# An antibody Fv against a bacterial MoaF-like domain

The starting design was an antibody Fv seated against the strands and loops of a bacterial MoaF-like domain-containing protein. Every structure and binding outcome here was computed rather than measured.

Target sequence: MPLQAILHTVIFRSRGIEMVAQATSPLDVGQVLEISFQPFTPRMTIHSEWELTVEIVSGDNVGFSDRVEYEAVAIRDNLVLLSWQEHIGSTIVHVLDFHSGEAHTVVTPDEGDVMRLKGCIENK

Starting design: VH: EVQLLESGPGLVKPSQTLSLTCTVSGGSVSSGAHFYSWIRQHPGKGLEWIGYIFQLTTTTYNPSLKSRVAMSVDTSKNQFSLTLSSVTAADTAVYYCARKRIYQPEKIIWGQGTLVTVSS VL: DIQMTQSPSSLSASVGDRVTIACRASQSINNYLNWYQQKPGKAPKLLIYAASNLQSGVPSRFSGSGSGTDFTLTISSVRPEDFATYFCQQDETVHTTFGQGTKVDIK

Here is the predicted structure of the unmutated complex.
């Protein structure tokens, strides 16, 4: 675990403000995840502790790609909250349950209805 | 209400370059995350995807047409375009433009189509 | 490329008949298959996406089923406005392909 990653998390505490020490990313550099949702399958490629590329590799709008800054929080062993904002203005939140192999995802587009998705995780 | 309208020549001679334009009305070609596609339909046959352009510059083409196809966007005219070089009679088809928005599954808009005949 | 094969190529039906159209992919496409309806002189109209999701505004007599390589479009009781050509389309890959079409004619 690199010391730089440990130092990025700080808990602010000042009469109700608490600095949270940022945990190291629970995702590994070079890790590739796919999630098979009913309408499409995204692939996430982890480039660093703060950047990934999301690509829709199958299904609706296959060919979409964006390199984004992400945040990943290990809620507990095998349970990760993964989130990012895309350059087109959409916000993506995944709850990744690596024990069950399921993802629960909310896509908030810049326009249109929110999508609530459940899918199967594949570590590539 | 966003609408798409194809325009271009109805007749093109063999070996020439076919140029088609899709005009977007009721919306901006530069707004949001939209896939702009060209699809054609040969007489009495099915549909053939030609390619798409995404985020104004990223293109993907049907491998069977890739060497002859180019697509582009002109934001000042609110249009996107297709060129197909070295045409033959086999390129005779109705050409459609279409638009899809990411994260809005089932939301696809088609133009009305324009017939292009390649003949001497 | 993924080849999409429809059967039958054409069929005749009477109003009220159940119509079933098959689509087979040359390799697995999961559930990433769409169905389109096209009437003469018109652009295709999306009926079903992701194998079984009915497009908004499409009558409930249309349904889709299947996964992997074998898919079916069903019209439970065909109506006069349903006489058209139907196409399947895979979007498993960026190089999307269509079936050759199935023409549904009035008997």
């Amino acid at each position: 675990m690199p010391l730089q990653a440990i130092l990025h998390t700080v808990i602010f505490r000042s009469r109700g403000i608490e600095m949270v020490a940022q945990a190291t990313s629970p995702l590994d550099v070079g890790q590739v995840l796919e999630i098979s949702f009913q309408p499409f399958t995204p692939r996430m490629t982890i480039h660093s502790e703060w950047e990934l590329t999301v690509e829709i590799v199958s299904g609706d709008n296959v060919g979409f790609s964006d390199r984004v800054e992400y945040e990943a929080v290990a809620i507990r062993d095998n349970l990760v909250l993964l989130s990012w904002q895309e350059h087109i203005g959409s916000t993506i939140v995944h709850v990744l349950d690596f024990h069950s192999g399921e993802a629960h995802t909310v896509v908030t587009p810049d326009e249109g209805d929110v999508m609530r998705l459940k899918g199967c995780i594949e570590n590539k | 209400e966003v609408q798409l309208l194809e325009s271009g020549p109805g007749l093109v001679k063999p070996s020439q370059t076919l140029s088609l334009t899709c005009t977007v009305s009721g919306g901006s070609v530069s707004s949001g995350a939209h896939f702009y596609s060209w699809i054609r339909q040969h007489p009495g046959k099915g549909l053939e995807w030609i390619g798409y352009i995404f985020q104004l510059t990223t293109t993907t083409y049907n491998p069977s047409l890739k060497s002859r196809v180019a697509m582009s966007v002109d934001t000042s005219k609110n249009q996107f375009s297709l060129t197909l070089s070295s045409v033959t009679a086999a390129d005779t088809a109705v050409y459609y433009c279409a638009r899809k928005r990411i994260y809005q599954p089932e939301k696809i808009i088609w133009g009305q189509g324009t017939l292009v005949t390649v003949s001497s | 490329d993924i080849q999409m094969t429809q059967s039958p190529s054409s069929l005749s039906a009477s109003v009220g008949d159940r119509v079933t159209i098959a689509c087979r992919a040359s390799q697995s496409i999961n559930n990433y298959l769409n169905w389109y309806q096209q009437k003469p002189g018109k652009a295709p109209k999306l009926l079903i996406y992701a194998a079984s999701n009915l497009q908004s505004g499409v009558p409930s007599r249309f349904s889709g089923s299947g996964s992997g390589t074998d898919f079916t479009l069903t019209i439970s009781s065909v109506r006069p406005e349903d006489f058209a050509t139907y196409f399947c389309q895979q979007d498993e890959t960026v190089h999307t392909t269509f079936g050759q079409g199935t023409k549904v004619d009035i008997k």

Binder residues carry the prefix VH or VL, and unprefixed residues are the target's. Numbering is sequential along each chain, following no antibody scheme.

In CDR-H3, VH Y103 lay among largely nonpolar side chains, while VH K100 paired with D60 and VH R101 with D110 and E111. VH F35, VH F54 and VH I102 gathered around F64. VL covered F37 to T41 and shared the loop from G59 to V62 with VH. Each step mutated the baseline, meaning the best design so far.

## CDR-H3 and the neighboring loops

Step 1 made VH Y103R and VL N53V. The tyrosine had contacted F40, S90, I92, V107 and M115 and hydrogen-bonded to E86, while the asparagine had bonded to Q38. The predicted call was far worse. The variant could not be placed reliably, leaving its contacts unknown and the two mutations inseparable.

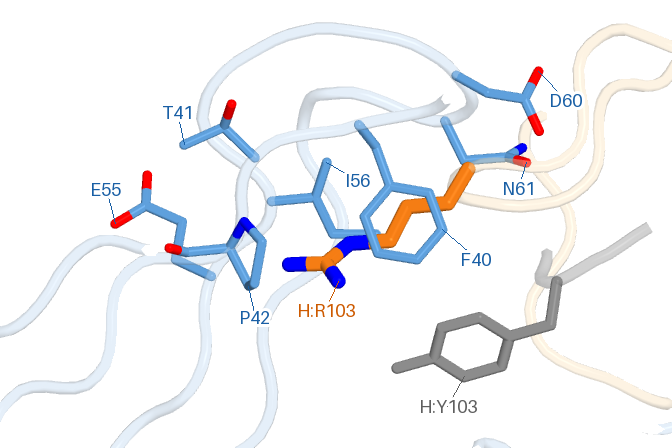
VH Y103R overlaid on the earlier pose near F40, I56 and N61, with the old side chain gray, the new orange and target residues blue. Only one of the repeated predictions is pictured each time, with dashes for its possible hydrogen bonds; the text follows the consensus of the predictions, so the two can differ.

Step 2 made VH F35P and VL E92D. The phenylalanine had rested on N61, G63 and F64, and the glutamate had hydrogen-bonded to S58. The computed effect on binding was strongly negative. Aspartate kept the S58 bonds, but proline only grazed N61, and CDR-H3 lost contacts with I56, E111 and M115. Removal of the aromatic ring seemed the likelier cause.

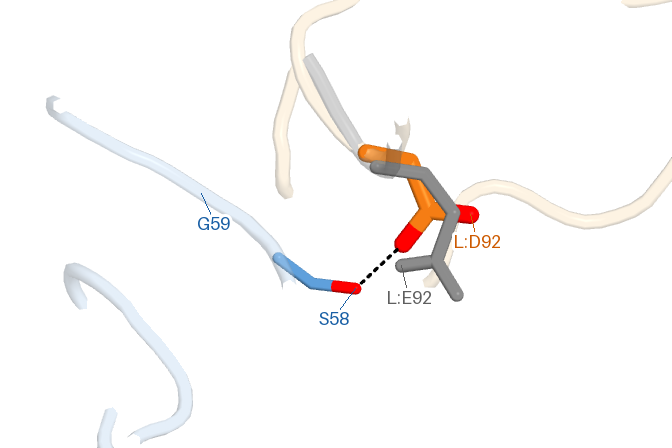
VL E92D beside S58 and G59.

Step 3 made VL D91H/T93F. The aspartate had bonded to G59, backbone to backbone, with its charge near the similarly negative D60; the threonine had brushed V62. The variant was predicted to bind about as well as the baseline and was not kept. Histidine retained the G59 bond and touched D60, while phenylalanine remained peripheral. Lost VH contacts with G63 and I56 may have offset any relief of repulsion.

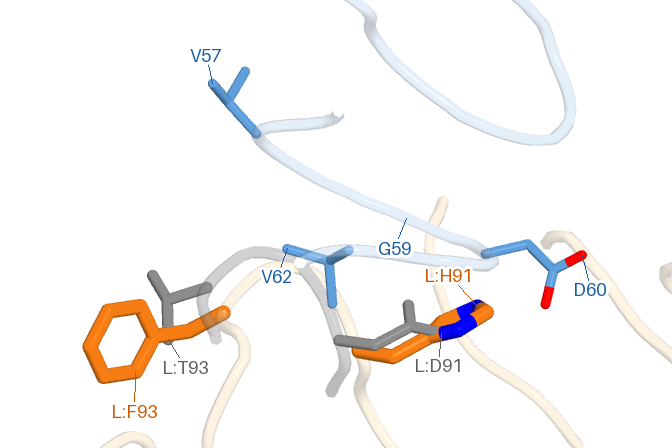
VL D91H/T93F near G59, D60 and V62.

Step 4 made VH Q104L and VL D91G, replacing a glutamine bonded to the E111 backbone and the aspartate beside G59. With this pair, predicted binding got much worse, and no dependable pose emerged. Leucine cannot form side-chain hydrogen bonds and glycine loosens a loop, so either could have contributed.

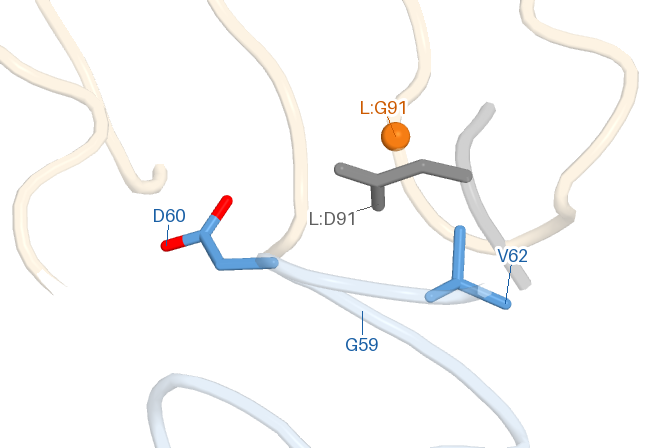
VL D91G near G59, D60 and V62.

Step 5 made VH I102L/Y103R. The isoleucine had touched I56, N61 and F64, and the tyrosine had filled the pocket around E86. The computed call was far worse. The model settled on no trustworthy placement, though altering shape and charge at adjacent positions plausibly disturbed the fit of CDR-H3.

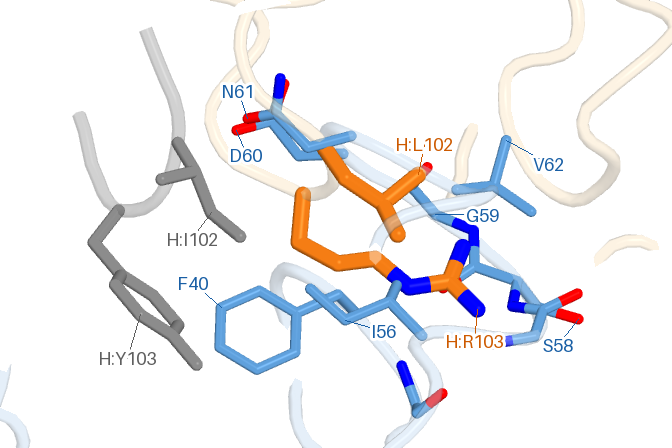
VH I102L/Y103R overlaid on the earlier pose near F40, I56, D60 and N61.

Step 6 made VH Y52F/Y103M. The first tyrosine had only skimmed V62 and G63, whereas the second had occupied the pocket. The predicted effect on binding was strongly negative, and the pose was uncertain. Methionine offers neither a ring nor a hydroxyl for E86, hinting that hydrophobicity alone was insufficient, although VH Y52F could also have mattered.

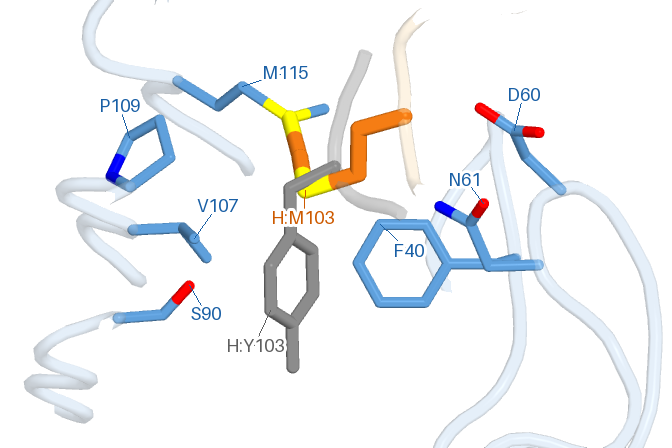
VH Y103M among F40, S90, V107 and M115.

## CDR-L3 and the target's acidic residues

Step 7 made VL N31S/D91L. The asparagine had bonded to the Q38 backbone, and the aspartate had lain against G59, close to D60. The variant was expected to bind more avidly and became the baseline. Both positions kept their hydrogen bonds, VH K100 and the VH Y103 backbone gained bonds to N61, and VH I102 left I56. Leucine may have removed repulsion while preserving nonpolar packing, but the serine's share was not isolated.

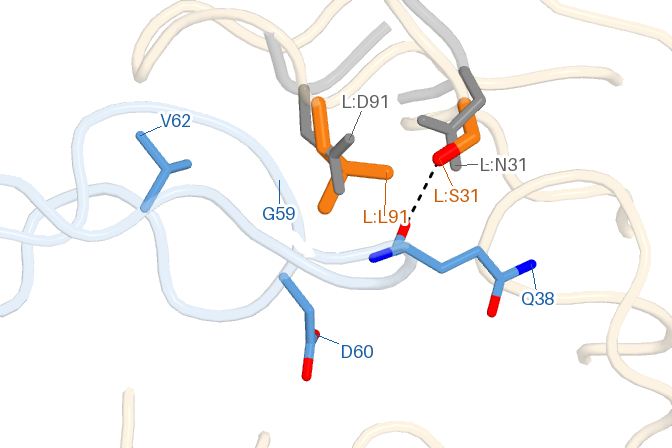
VL N31S/D91L with Q38, G59 and D60.

Step 8 made VH R101H and VL E92P. The arginine had formed salt bridges with D110 and E111, and the glutamate had bonded to S58. Here, modelled binding got much worse. Histidine reached N61, P109 and the E111 backbone but made neither salt bridge, and proline kept only the backbone bond to S58. New hydrogen bonds elsewhere apparently could not compensate.

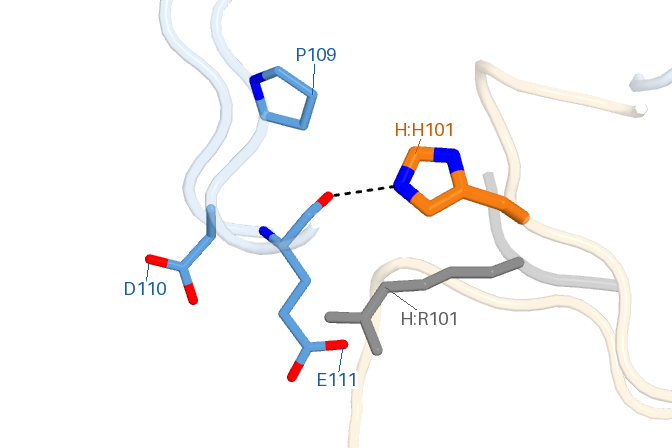
VH R101H facing P109, D110 and E111.

Step 9 made VL L91G/V94I. The leucine had leaned on G59 and the valine on V62. The predicted call was worse. Isoleucine extended to G63, but glycine held only the backbone bond to G59, and VH K100 lost its bond to N61. This suggested that side-chain packing mattered at VL 91, beyond the absence of charge.

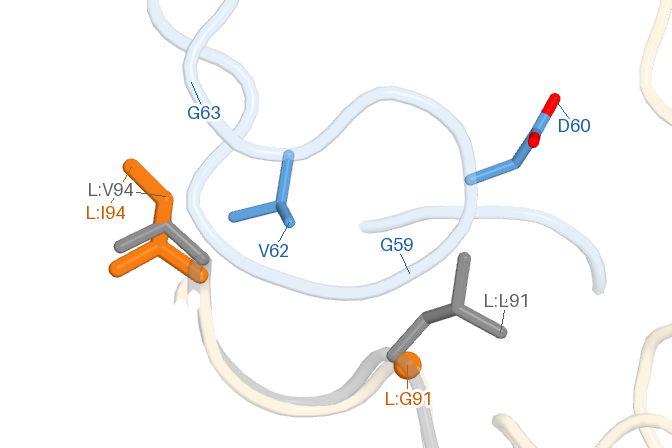
VL L91G/V94I along G59, D60, V62 and G63.

Step 10 made VH R101H/Y103Q, replacing both the partner of D110 and E111 and the ring in the pocket. The computed effect on binding was strongly negative. Histidine made just a hydrogen bond to E111. Glutamine reached I88, S90, P109 and the E111 backbone but gave up F40, E86, V107 and M115. Lost charge pairing and poorer pocket filling probably both contributed.

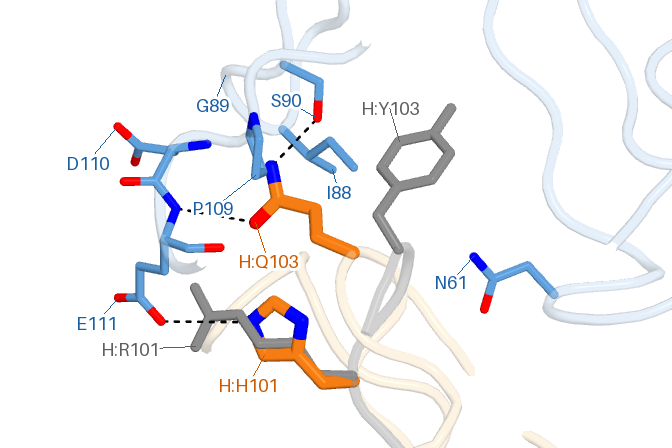
VH R101H/Y103Q near I88, S90, D110 and E111.

Step 11 made VH Y103R and VL L91S, at the tyrosine bonded to E86 and the leucine against G59. The variant was predicted to bind less avidly than the baseline. This time arginine was placed in the pocket, pairing with E86 and touching F40, V107 and M115, but not S90 or P109. Serine kept the G59 contacts and added D60. The salt bridge may have been a poor exchange for the ring, though losing the leucine could also explain the decline.

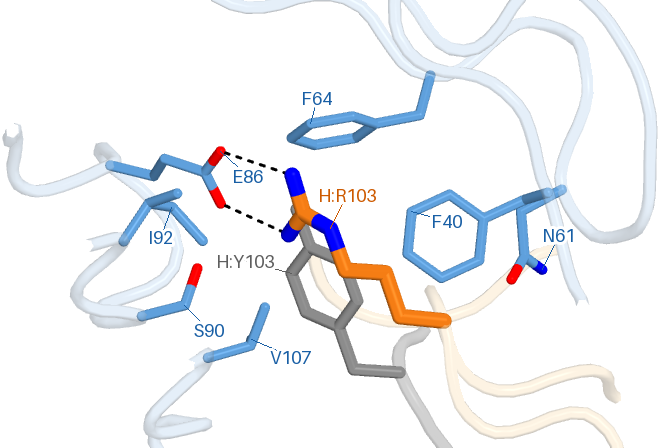
VH Y103R among F40, E86, S90 and V107.

## CDR-H2 and the edge around Q38

Step 12 made VH F54N and VL Y32F. The phenylalanine had rested on F64. The tyrosine, wedged between P39 and G59, had bonded to the backbone of F37, F40 and T41 and to the T41 side chain. With these mutations, predicted binding got worse. Asparagine scarcely reached F64, and the new VL ring kept much of the packing but none of the hydrogen bonds. The missing hydroxyl was a plausible cause, though not an isolated one.

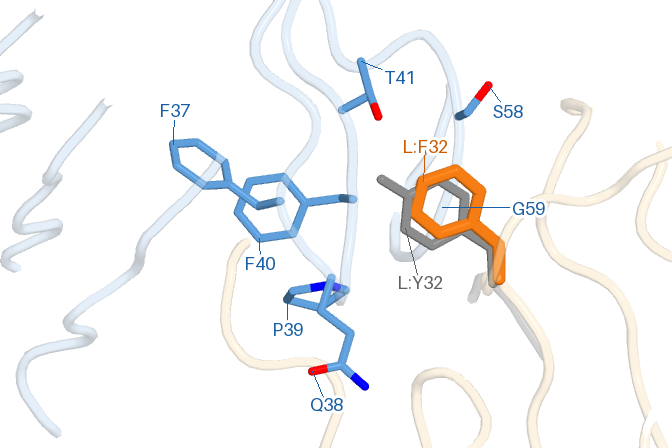
VL Y32F with F37, P39, F40 and T41.

Step 13 made VH T60Y/K107S, at two positions without persistent target contact. The computed call was better, and both mutations joined the baseline. Tyrosine lay against G63 and bonded to its backbone, while serine made no lasting contact. VH Y52 gained a bond to the V62 backbone and VH F54 reached G63, although some VH contacts with N61, I88 and P109 lapsed. The tyrosine's reach offered the simplest explanation, without excluding an indirect effect of the serine.

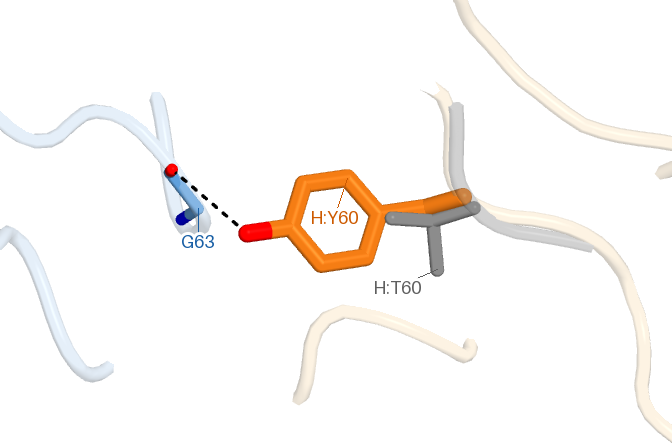
VH T60Y beside G63.

Step 14 made VH F54S and VL V94L. The phenylalanine had covered G63 and F64, and the valine had touched V62. The predicted effect on binding was neutral, so the baseline stood. Leucine still met V62, but serine hardly touched the ring's former partners. New contacts from VH A33 to I88, VH Q55 to S65 and VH K100 to N61 may have compensated.

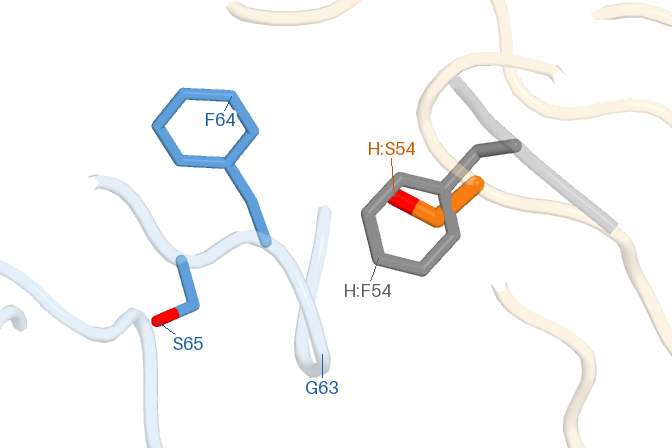
VH F54S near G63, F64 and S65.

Step 15 made VH S31D and VL S52N. The VH serine had lacked a stable contact, and the VL serine had bonded to Q38. The variant was expected to bind about as well as the baseline and was not adopted. Aspartate found no partner and the new asparagine kept the Q38 bond. VL N53 released Q38 and VH F54 left G63, apparently at little cost.

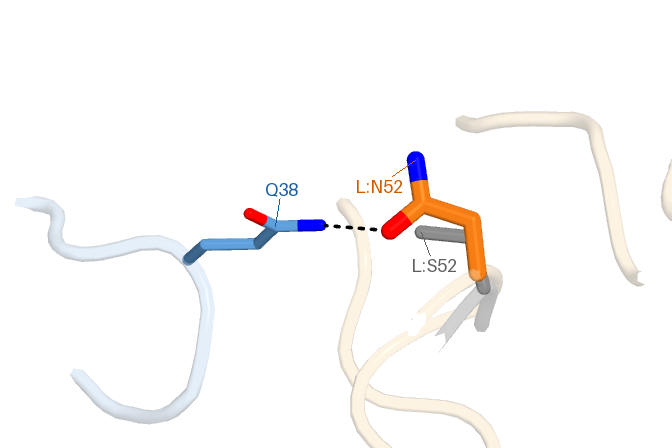
VL S52N beside Q38.

## The interface as a whole

The best design came from step 13 and carried VH T60Y/K107S and VL N31S/D91L. It was predicted to bind better than the starting design, with a confidently modelled interface.

Final design: VH: EVQLLESGPGLVKPSQTLSLTCTVSGGSVSSGAHFYSWIRQHPGKGLEWIGYIFQLTTTYYNPSLKSRVAMSVDTSKNQFSLTLSSVTAADTAVYYCARKRIYQPESIIWGQGTLVTVSS VL: DIQMTQSPSSLSASVGDRVTIACRASQSINSYLNWYQQKPGKAPKLLIYAASNLQSGVPSRFSGSGSGTDFTLTISSVRPEDFATYFCQQLETVHTTFGQGTKVDIK

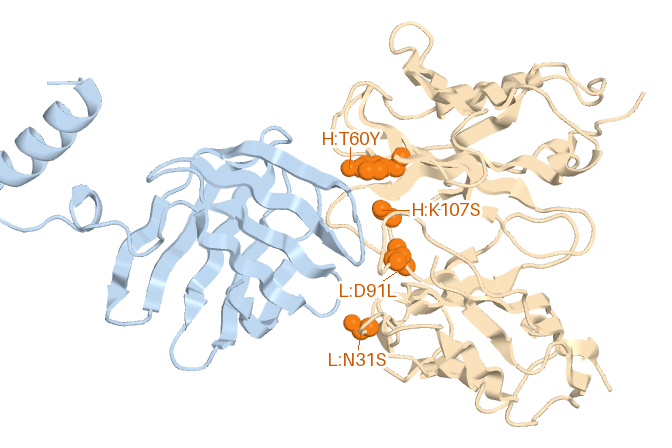
The final complex, with the target pale blue, the binder pale orange and side chains that differ from the start as orange spheres.

Because mutations came in pairs, preferences at single positions remain inferences. The predictions favored tyrosine at VH 103, with its ring among F40, I92, V107 and M115 and a hydrogen bond to E86. They also favored tyrosine at VL 32, whose hydroxyl served the backbone around F40, an aromatic ring at VH 35 against N61 and F64, and arginine at VH 101 facing D110 and E111. VH K100, never mutated, supplied the charge opposite D60. Along G59 to G63, the preferred additions were a nonpolar leucine at VL 91 and a long hydrogen-bonding aromatic at VH 60.

Predicted binding tolerated serine at VH 54, leucine at VL 94, aspartate at VH 31 and asparagine at VL 52. The predictions argued against arginine, methionine or glutamine at VH 103, histidine at VH 101, glycine at VL 91, and proline at VH 35 or VL 92.